# Fitting a nanobody to the loops and helices of YncA

The chemical problem at this site on YncA, an L-amino acid N-acyltransferase from Actinomycetes, was its mixed surface. Aromatic rings lay among acidic and basic side chains and stretches of loop backbone, so a binder had to cover nonpolar surface while finding partners for the polar groups it buried. All structures and binding effects described here came from computation rather than measurement.

Target sequence: MLRPATAADAELLFSWANDPETRARSFSGTAITWSDHLQWFTALLADTERALWLLESDGRAVASIRFEPFGDRARVSVQVAPGERGQGHGRRVVAEASALYVSASGRGLLAEVKPDNAASIAVFEAAGFHRAADQVDGARRYVLEPVRSGGDGAD

Starting nanobody sequence: QVQLVETGGGLVQAGGSLRLSCAASGSTSRLGLMGWFRQAPGKEREFVATIRGVSGNTYYADSVKGRFTISRDNGKNMVYLQMHSLKPEDTAIYYCAAAYPYDASDISEFDYWGQGTQVTVSS

In silico complex, binder last:
């Protein structure tokens, strides 16, 4: 079940951010402080142009997805709960949330994926994203456009 | 929207020092992470350093630890990269970058980028 994040999710998401494997892969390396997390999380919940949604399975949150403005599109960021990796939750959250977000907002989506990340590429392609012609820093760009864009003469 | 403008690049001898500045303007109050990346000719853009918006915690690439220091001035919306003991391999275009999240694991998570400033270190 997909749902918006609420203030009650602050401690859960803080614990995900401080998972050791997440820290080891991060450009900010050090343990996350509560003050950095809370400032960001509170600002995100108040921001009508940003969305953070959780995928629940059996009453527990198993993945999150964020949508953030990026030009005329929104950039997609996905996180799978520590201990829930490798069970298809990333694929599920991308498929369900992307369709809902595009329908509700009318904005296209952008994901940037490294060429050697076949799992992420498969996830975005399965969700209907198409590879864009441009690339940045060796990353591939995948886009999902609103259903009504251009193709049937929509006004 | 956020605009980032780098200054302070130039030519310096090996062993020398430079300080890069990044002026942020626009909707900057919610930026959770700012930092520096660099791109040498023929290479991909690589991480240099980041600093968190609230805590001020810093993080550095191994190649620059002990030689570079990132800092910020909240009142001026400025981020700095102080570079010491410069080596020819530090030659690159240096880019300021910013993200609303306090954390990032991939370069694509940085939403805002400056145009870059050239640093050239001669042997």
């Amino acid at each position: 079940m997909l749902r918006p994040a609420t203030a009650a999710d602050a401690e859960l998401l803080f614990s995900w951010a401080n998972d050791p494997e997440t820290r080891a892969r991060s450009f900010s390396g050090t343990a996350i402080t509560w003050s950095d997390h809370l400032q960001w999380f509170t600002a995100l919940l108040a921001d009508t142009e940003r969305a953070l949604w959780l995928l629940e399975s059996d009453g527990r949150a198993v993945a999150s997805i964020r949508f953030e403005p990026f030009g005329d599109r929104a950039r997609v960021s996905v996180q799978v709960a520590p201990g829930e990796r490798g069970q298809g939750h990333g694929r599920r959250v991308v498929a369900e949330a992307s369709a809902l977000y595009v329908s509700a907002s009318g904005r296209g989506l952008l994901a940037e994926v490294k060429p050697d990340n076949a799992a992420s590429i498969a996830v975005f392609e399965a969700a209907g994203f198409h590879r864009a012609a441009d690339q940045v820093d060796g990353a591939r760009r995948y886009v999902l456009e609103p259903v009504r864009s251009g193709g049937d003469g929509a006004d | 929207q956020v605009q980032l403008v780098e200054t302070g690049g130039g030519l310096v001898q090996a062993g020398g020092s430079l300080r890069l500045s990044c002026a942020a303007s626009g909707s900057t109050s919610r930026l959770g992470l700012m930092g520096w990346f660099r791109q040498a000719p023929g290479k991909e853009r690589e991480f240099v350093a980041t600093i968190r918006g609230v805590s001020g915690n810093t993080y550095y690439a191994d190649s620059v630890k002990g030689r570079f220091t990132i800092s910020r001035d909240n009142g001026k919306n400025m981020v700095y990269l102080q570079m010491h003991s410069l080596k020819p391999e530090d030659t690159a275009i240096y880019y300021c970058a910013a993200a609303y999240p306090y954390d990032a694991s991939d370069i694509s998570e940085f939403d805002y980028w400056g145009q870059g400033t050239q640093v050239t270190v001669s042997s």

Numbering runs sequentially along each chain, not by an antibody scheme. Each variant was made from, and compared with, the best design so far, here called the parent sequence.

## CDR2 and CDR3 at the target's helix and loop

Changing the nanobody's valine 54 and tyrosine 102 both to alanine made predicted binding much weaker. Val54, in CDR2, had rested against the target's helical Ser35, Asp36 and Gln39. Tyr102, in CDR3, had touched the target's Ala17, Ile32, Asp36, His37 and Trp40, hydrogen-bonding to His37. Alanines offered far less surface, and the variant could not be docked reliably.

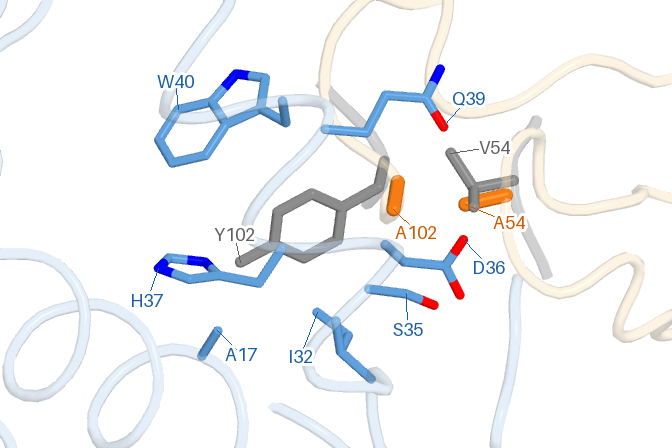
Valine 54 and tyrosine 102 to alanine near target Asp36, His37 and Trp40, with old side chains gray, new ones orange and target residues blue. Dashes in these pictures mark polar contacts in a single prediction; a bond that most other predictions lack is treated as absent in the text.

The nanobody was predicted to bind far worse with serine 29 changed to glycine and tyrosine 102 to aspartate. Its CDR1 Ser29 had only grazed target Gln39, whereas the change at 102 exchanged a well-engaged ring for a negative charge near target Asp36. No dependable complex emerged. The aspartate was the likelier cause, though it was not tested alone.

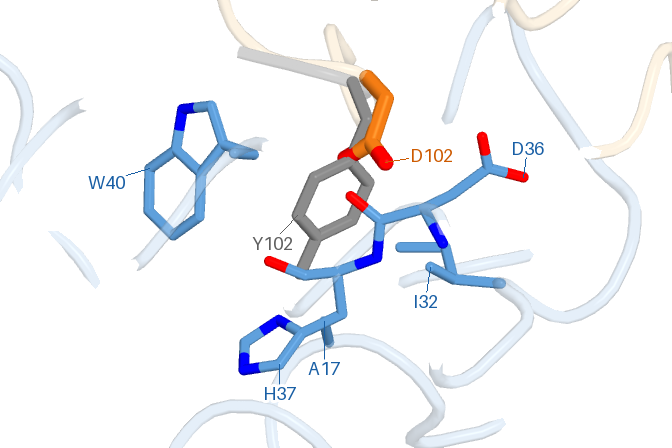
Tyrosine 102 to aspartate, with target Ala17, Ile32, Asp36, His37 and Trp40.

Aspartate 103 to tyrosine was predicted to be severely damaging. This CDR3 carboxylate had formed a salt bridge with target Arg23 and hydrogen bonds with target Ser26 and Ser28. A bulky, neutral ring presumably could not replace that compact network, and the binding mode became uncertain.

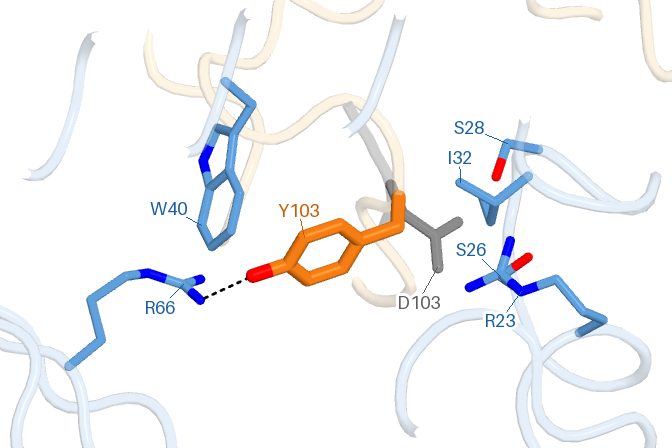
Aspartate 103 to tyrosine, with target Arg23, Ser26, Ser28 and Ile32.

With valine 54 to alanine alone, predicted binding was weaker, and again no orientation could be trusted. Valine's branched side chain probably filled the space against target Ser35, Asp36 and Gln39 better than a methyl group. The penalty was smaller than for the double alanine variant, suggesting that losing Tyr102 had added to it.

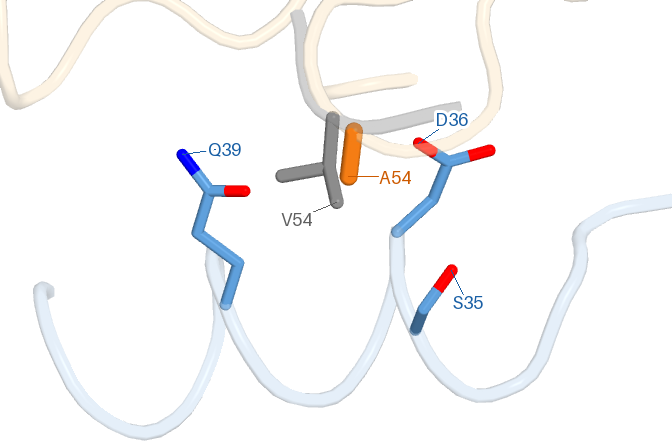
Valine 54 to alanine, with target Ser35, Asp36 and Gln39.

The modelled interface deteriorated sharply when serine 55 became leucine and threonine 58 became isoleucine, both in CDR2. Ser55 had hydrogen-bonded to target Asp36 through side chain and backbone, while Thr58 had merely brushed target Thr30. Losing the serine hydroxyl was a plausible reason that no convincing complex formed, but the two effects could not be separated.

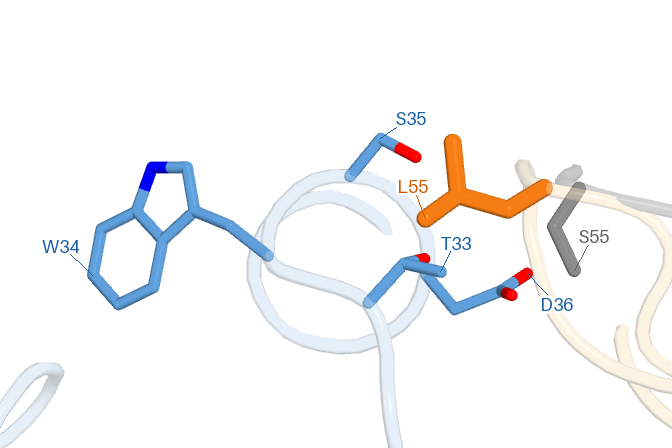
Serine 55 to leucine, laid onto the parent's pose, with target Thr33, Trp34, Ser35 and Asp36.

Tyrosine 102 to proline was predicted to be advantageous. Proline gave up the bond to target His37 but stayed against Asp36 and Trp40, and its backbone hydrogen-bonded to target Ser28. Nanobody Glu109 gained a salt bridge with target Arg66, while nanobody Asp103 lost its bonds to the two target serines. These trades did not clearly explain the gain, though proline may have stiffened CDR3 in a useful shape. This variant became the parent sequence.

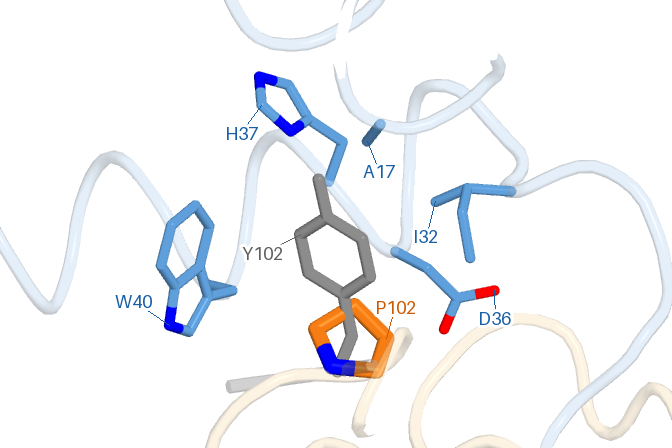
Tyrosine 102 to proline, with target Ile32, Asp36, His37 and Trp40.

## Around the target's Phe27 loop and Asp36

Replacing arginine 52 with glycine left predicted binding far weaker. Despite lying near the like-charged target Arg23, this CDR2 arginine had hydrogen-bonded to target Ser28, Thr30 and Ala31 and lain against Ile32 and Asp36. Glycine kept only a faint contact with Asp36, and nanobody Asp103 lost its salt bridge. Arginine's reach and multiple hydrogen-bond donors apparently outweighed any repulsion.

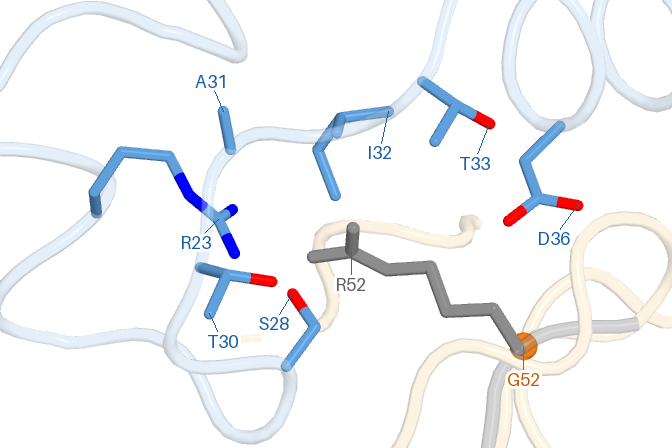
Arginine 52 to glycine, with target Arg23, Ser28, Thr30, Ala31 and Asp36.

A variant combining leucine 33 to arginine with phenylalanine 110 to glutamine was predicted to bind much worse. The nanobody's Leu33, in CDR1, had touched target Ser28, and its Phe110, in CDR3, had met target Phe27. The arginine found no lasting partner, the glutamine only skimmed target Arg75, and the nanobody shifted. Losing nonpolar cover over this loop probably hurt, though neither substitution could be singled out.

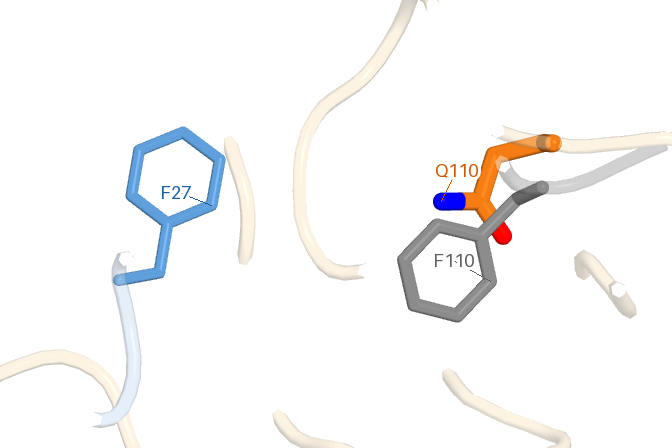
Phenylalanine 110 to glutamine, with target Phe27.

Serine 55 to aspartate made the modelled interface deteriorate. The new side chain still touched target Thr33 and also lay against Asp36, but the hydrogen bonds to Asp36 were gone. A donor had been replaced by a second negative charge, which probably repelled its former partner.

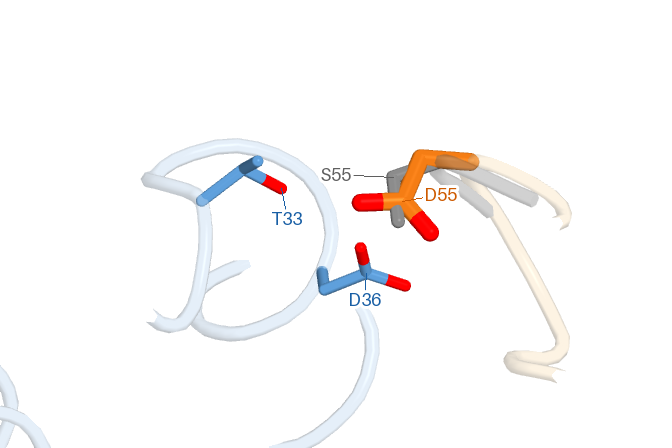
Serine 55 to aspartate, with target Thr33 and Asp36.

Tyrosine 59 to glutamate was predicted to be tolerated, with binding about unchanged. The CDR2 ring had covered target Phe27, Ser28 and Gly29. Glutamate kept the Ser28 contact and added a hydrogen bond to target Thr30, perhaps offsetting losses that included the bond from nanobody Thr50 to the target's Phe27 backbone. The parent sequence kept its tyrosine.

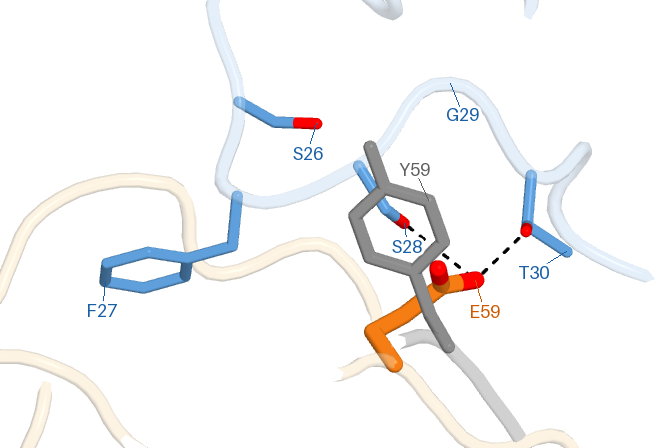
Tyrosine 59 to glutamate, with target Phe27, Ser28, Gly29 and Thr30.

## CDR3 beside the target's Trp40

Predicted binding fell steeply when proline 102 was changed to methionine. The proline had sat against target Asp36 and Trp40, whereas the flexible methionine gave no well-defined complex. Hydrophobicity alone was apparently insufficient here.

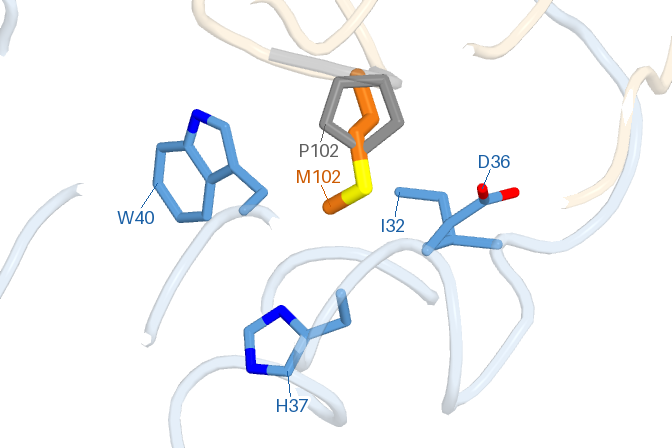
Proline 102 to methionine, with target Ile32, Asp36, His37 and Trp40.

Proline 102 to isoleucine was predicted to be very damaging, and left the nanobody without a credible placement. Like methionine, isoleucine offered neither proline's backbone restraint nor tyrosine's flat ring and hydroxyl, which may explain why neither suited the surface beside target Trp40.

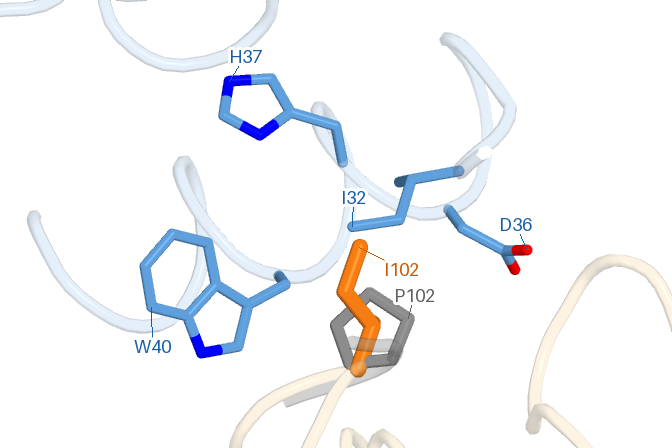
Proline 102 to isoleucine, with target Ile32, Asp36, His37 and Trp40.

The modelled interface improved when glycine 32 became serine and proline 101 became tyrosine. In CDR1, Ser32 lightly touched target Trp40, where glycine had made no persistent contact. In CDR3, Tyr101 kept proline's contact with Trp40 and extended to target Arg66. Nanobody Arg30 gained a salt bridge with target Glu49 and contact with Arg50, and nanobody Tyr100 reached target Glu68, although Pro102 lost its backbone bond. The credit belonged to the pair, and both were carried into the new parent sequence.

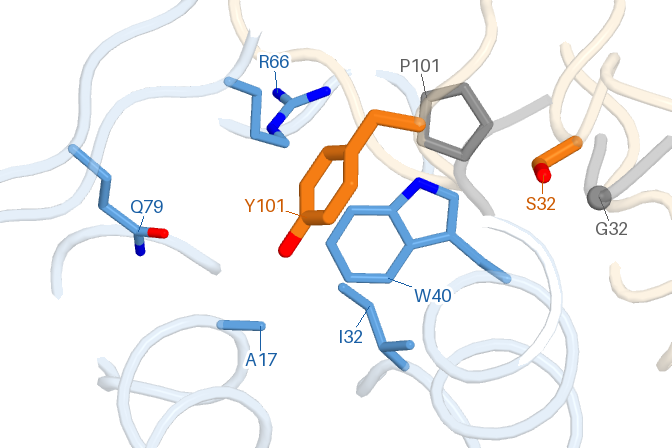
Glycine 32 to serine and proline 101 to tyrosine, with target Trp40, Arg66 and Gln79.

With tyrosine 101 changed to leucine, the nanobody was predicted to bind far worse. Leucine still touched target Trp40 and Arg66, but the contacts just gained by nanobody Arg30 and Tyr100 disappeared. An aromatic ring can pair favorably with both indole and guanidinium groups, and may thereby have positioned the neighboring loops in a way that leucine could not.

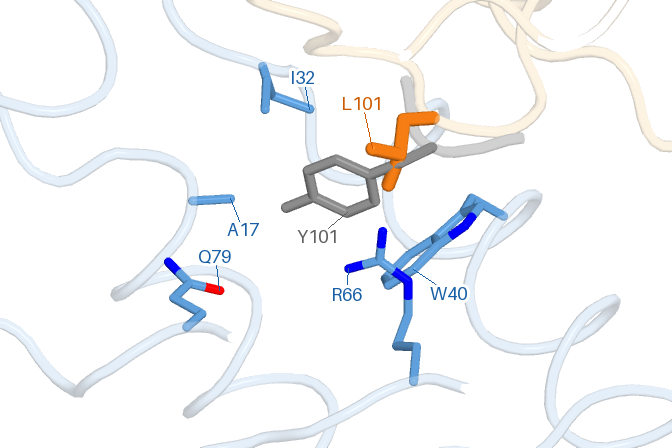
Tyrosine 101 to leucine, with target Trp40, Arg66 and Gln79.

Changing proline 102 back to tyrosine made predicted binding stronger. The ring again spanned target Ala17, Ile32, Asp36, His37 and Trp40 and restored the His37 hydrogen bond, and the substitution was kept. Proline had been preferred in the starting sequence, so the choice depended on context. With Ser32 and Tyr101 present, proline had already lost its backbone bond and perhaps had less to offer.

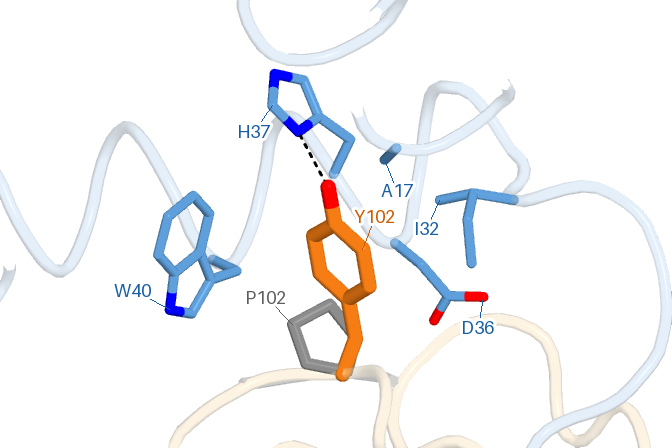
Proline 102 to tyrosine, with target Ala17, Ile32, Asp36, His37 and Trp40.

## The complete interface

That last variant was the best overall, with a confidently modelled interface and much stronger predicted binding than the start. It differed from the start only by glycine 32 to serine and proline 101 to tyrosine.

Final nanobody sequence: QVQLVETGGGLVQAGGSLRLSCAASGSTSRLSLMGWFRQAPGKEREFVATIRGVSGNTYYADSVKGRFTISRDNGKNMVYLQMHSLKPEDTAIYYCAAAYYYDASDISEFDYWGQGTQVTVSS

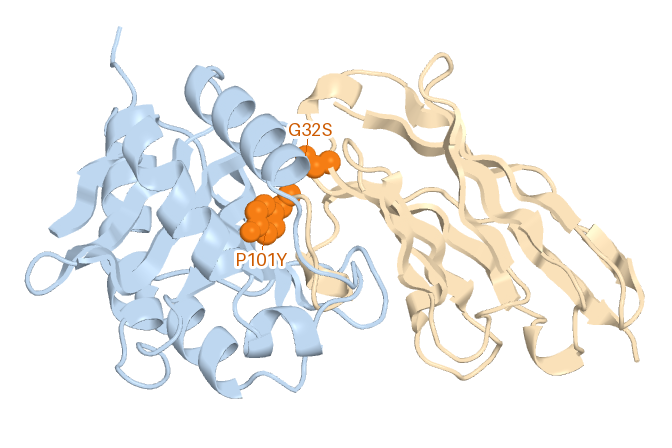
The final complex, with the target pale blue, the nanobody pale orange and side chains that differ from the start as orange spheres.

The predictions favored tyrosines at nanobody positions 101 and 102. The first met target Trp40 and Arg66 and hydrogen-bonded to Gln79, with nanobody Ser32 as its companion substitution, and the second bonded to target His37. Leucine at 101 and methionine or isoleucine at 102 were poor replacements, while proline at 102 helped only in the starting background.

Along the target's loop, the models favored nanobody Arg52 as a long hydrogen-bond donor and Asp103 as a compact partner for target Arg23. They also supported keeping Leu33 and Phe110, at least as a pair, while position 59 accepted tyrosine or glutamate. At the target's helix, they preferred the branched Val54 and the small hydroxyl of Ser55. The changes they disfavored included trimming nanobody position 52 or 54, putting a bulky neutral ring at 103, and placing a negative charge against target Asp36.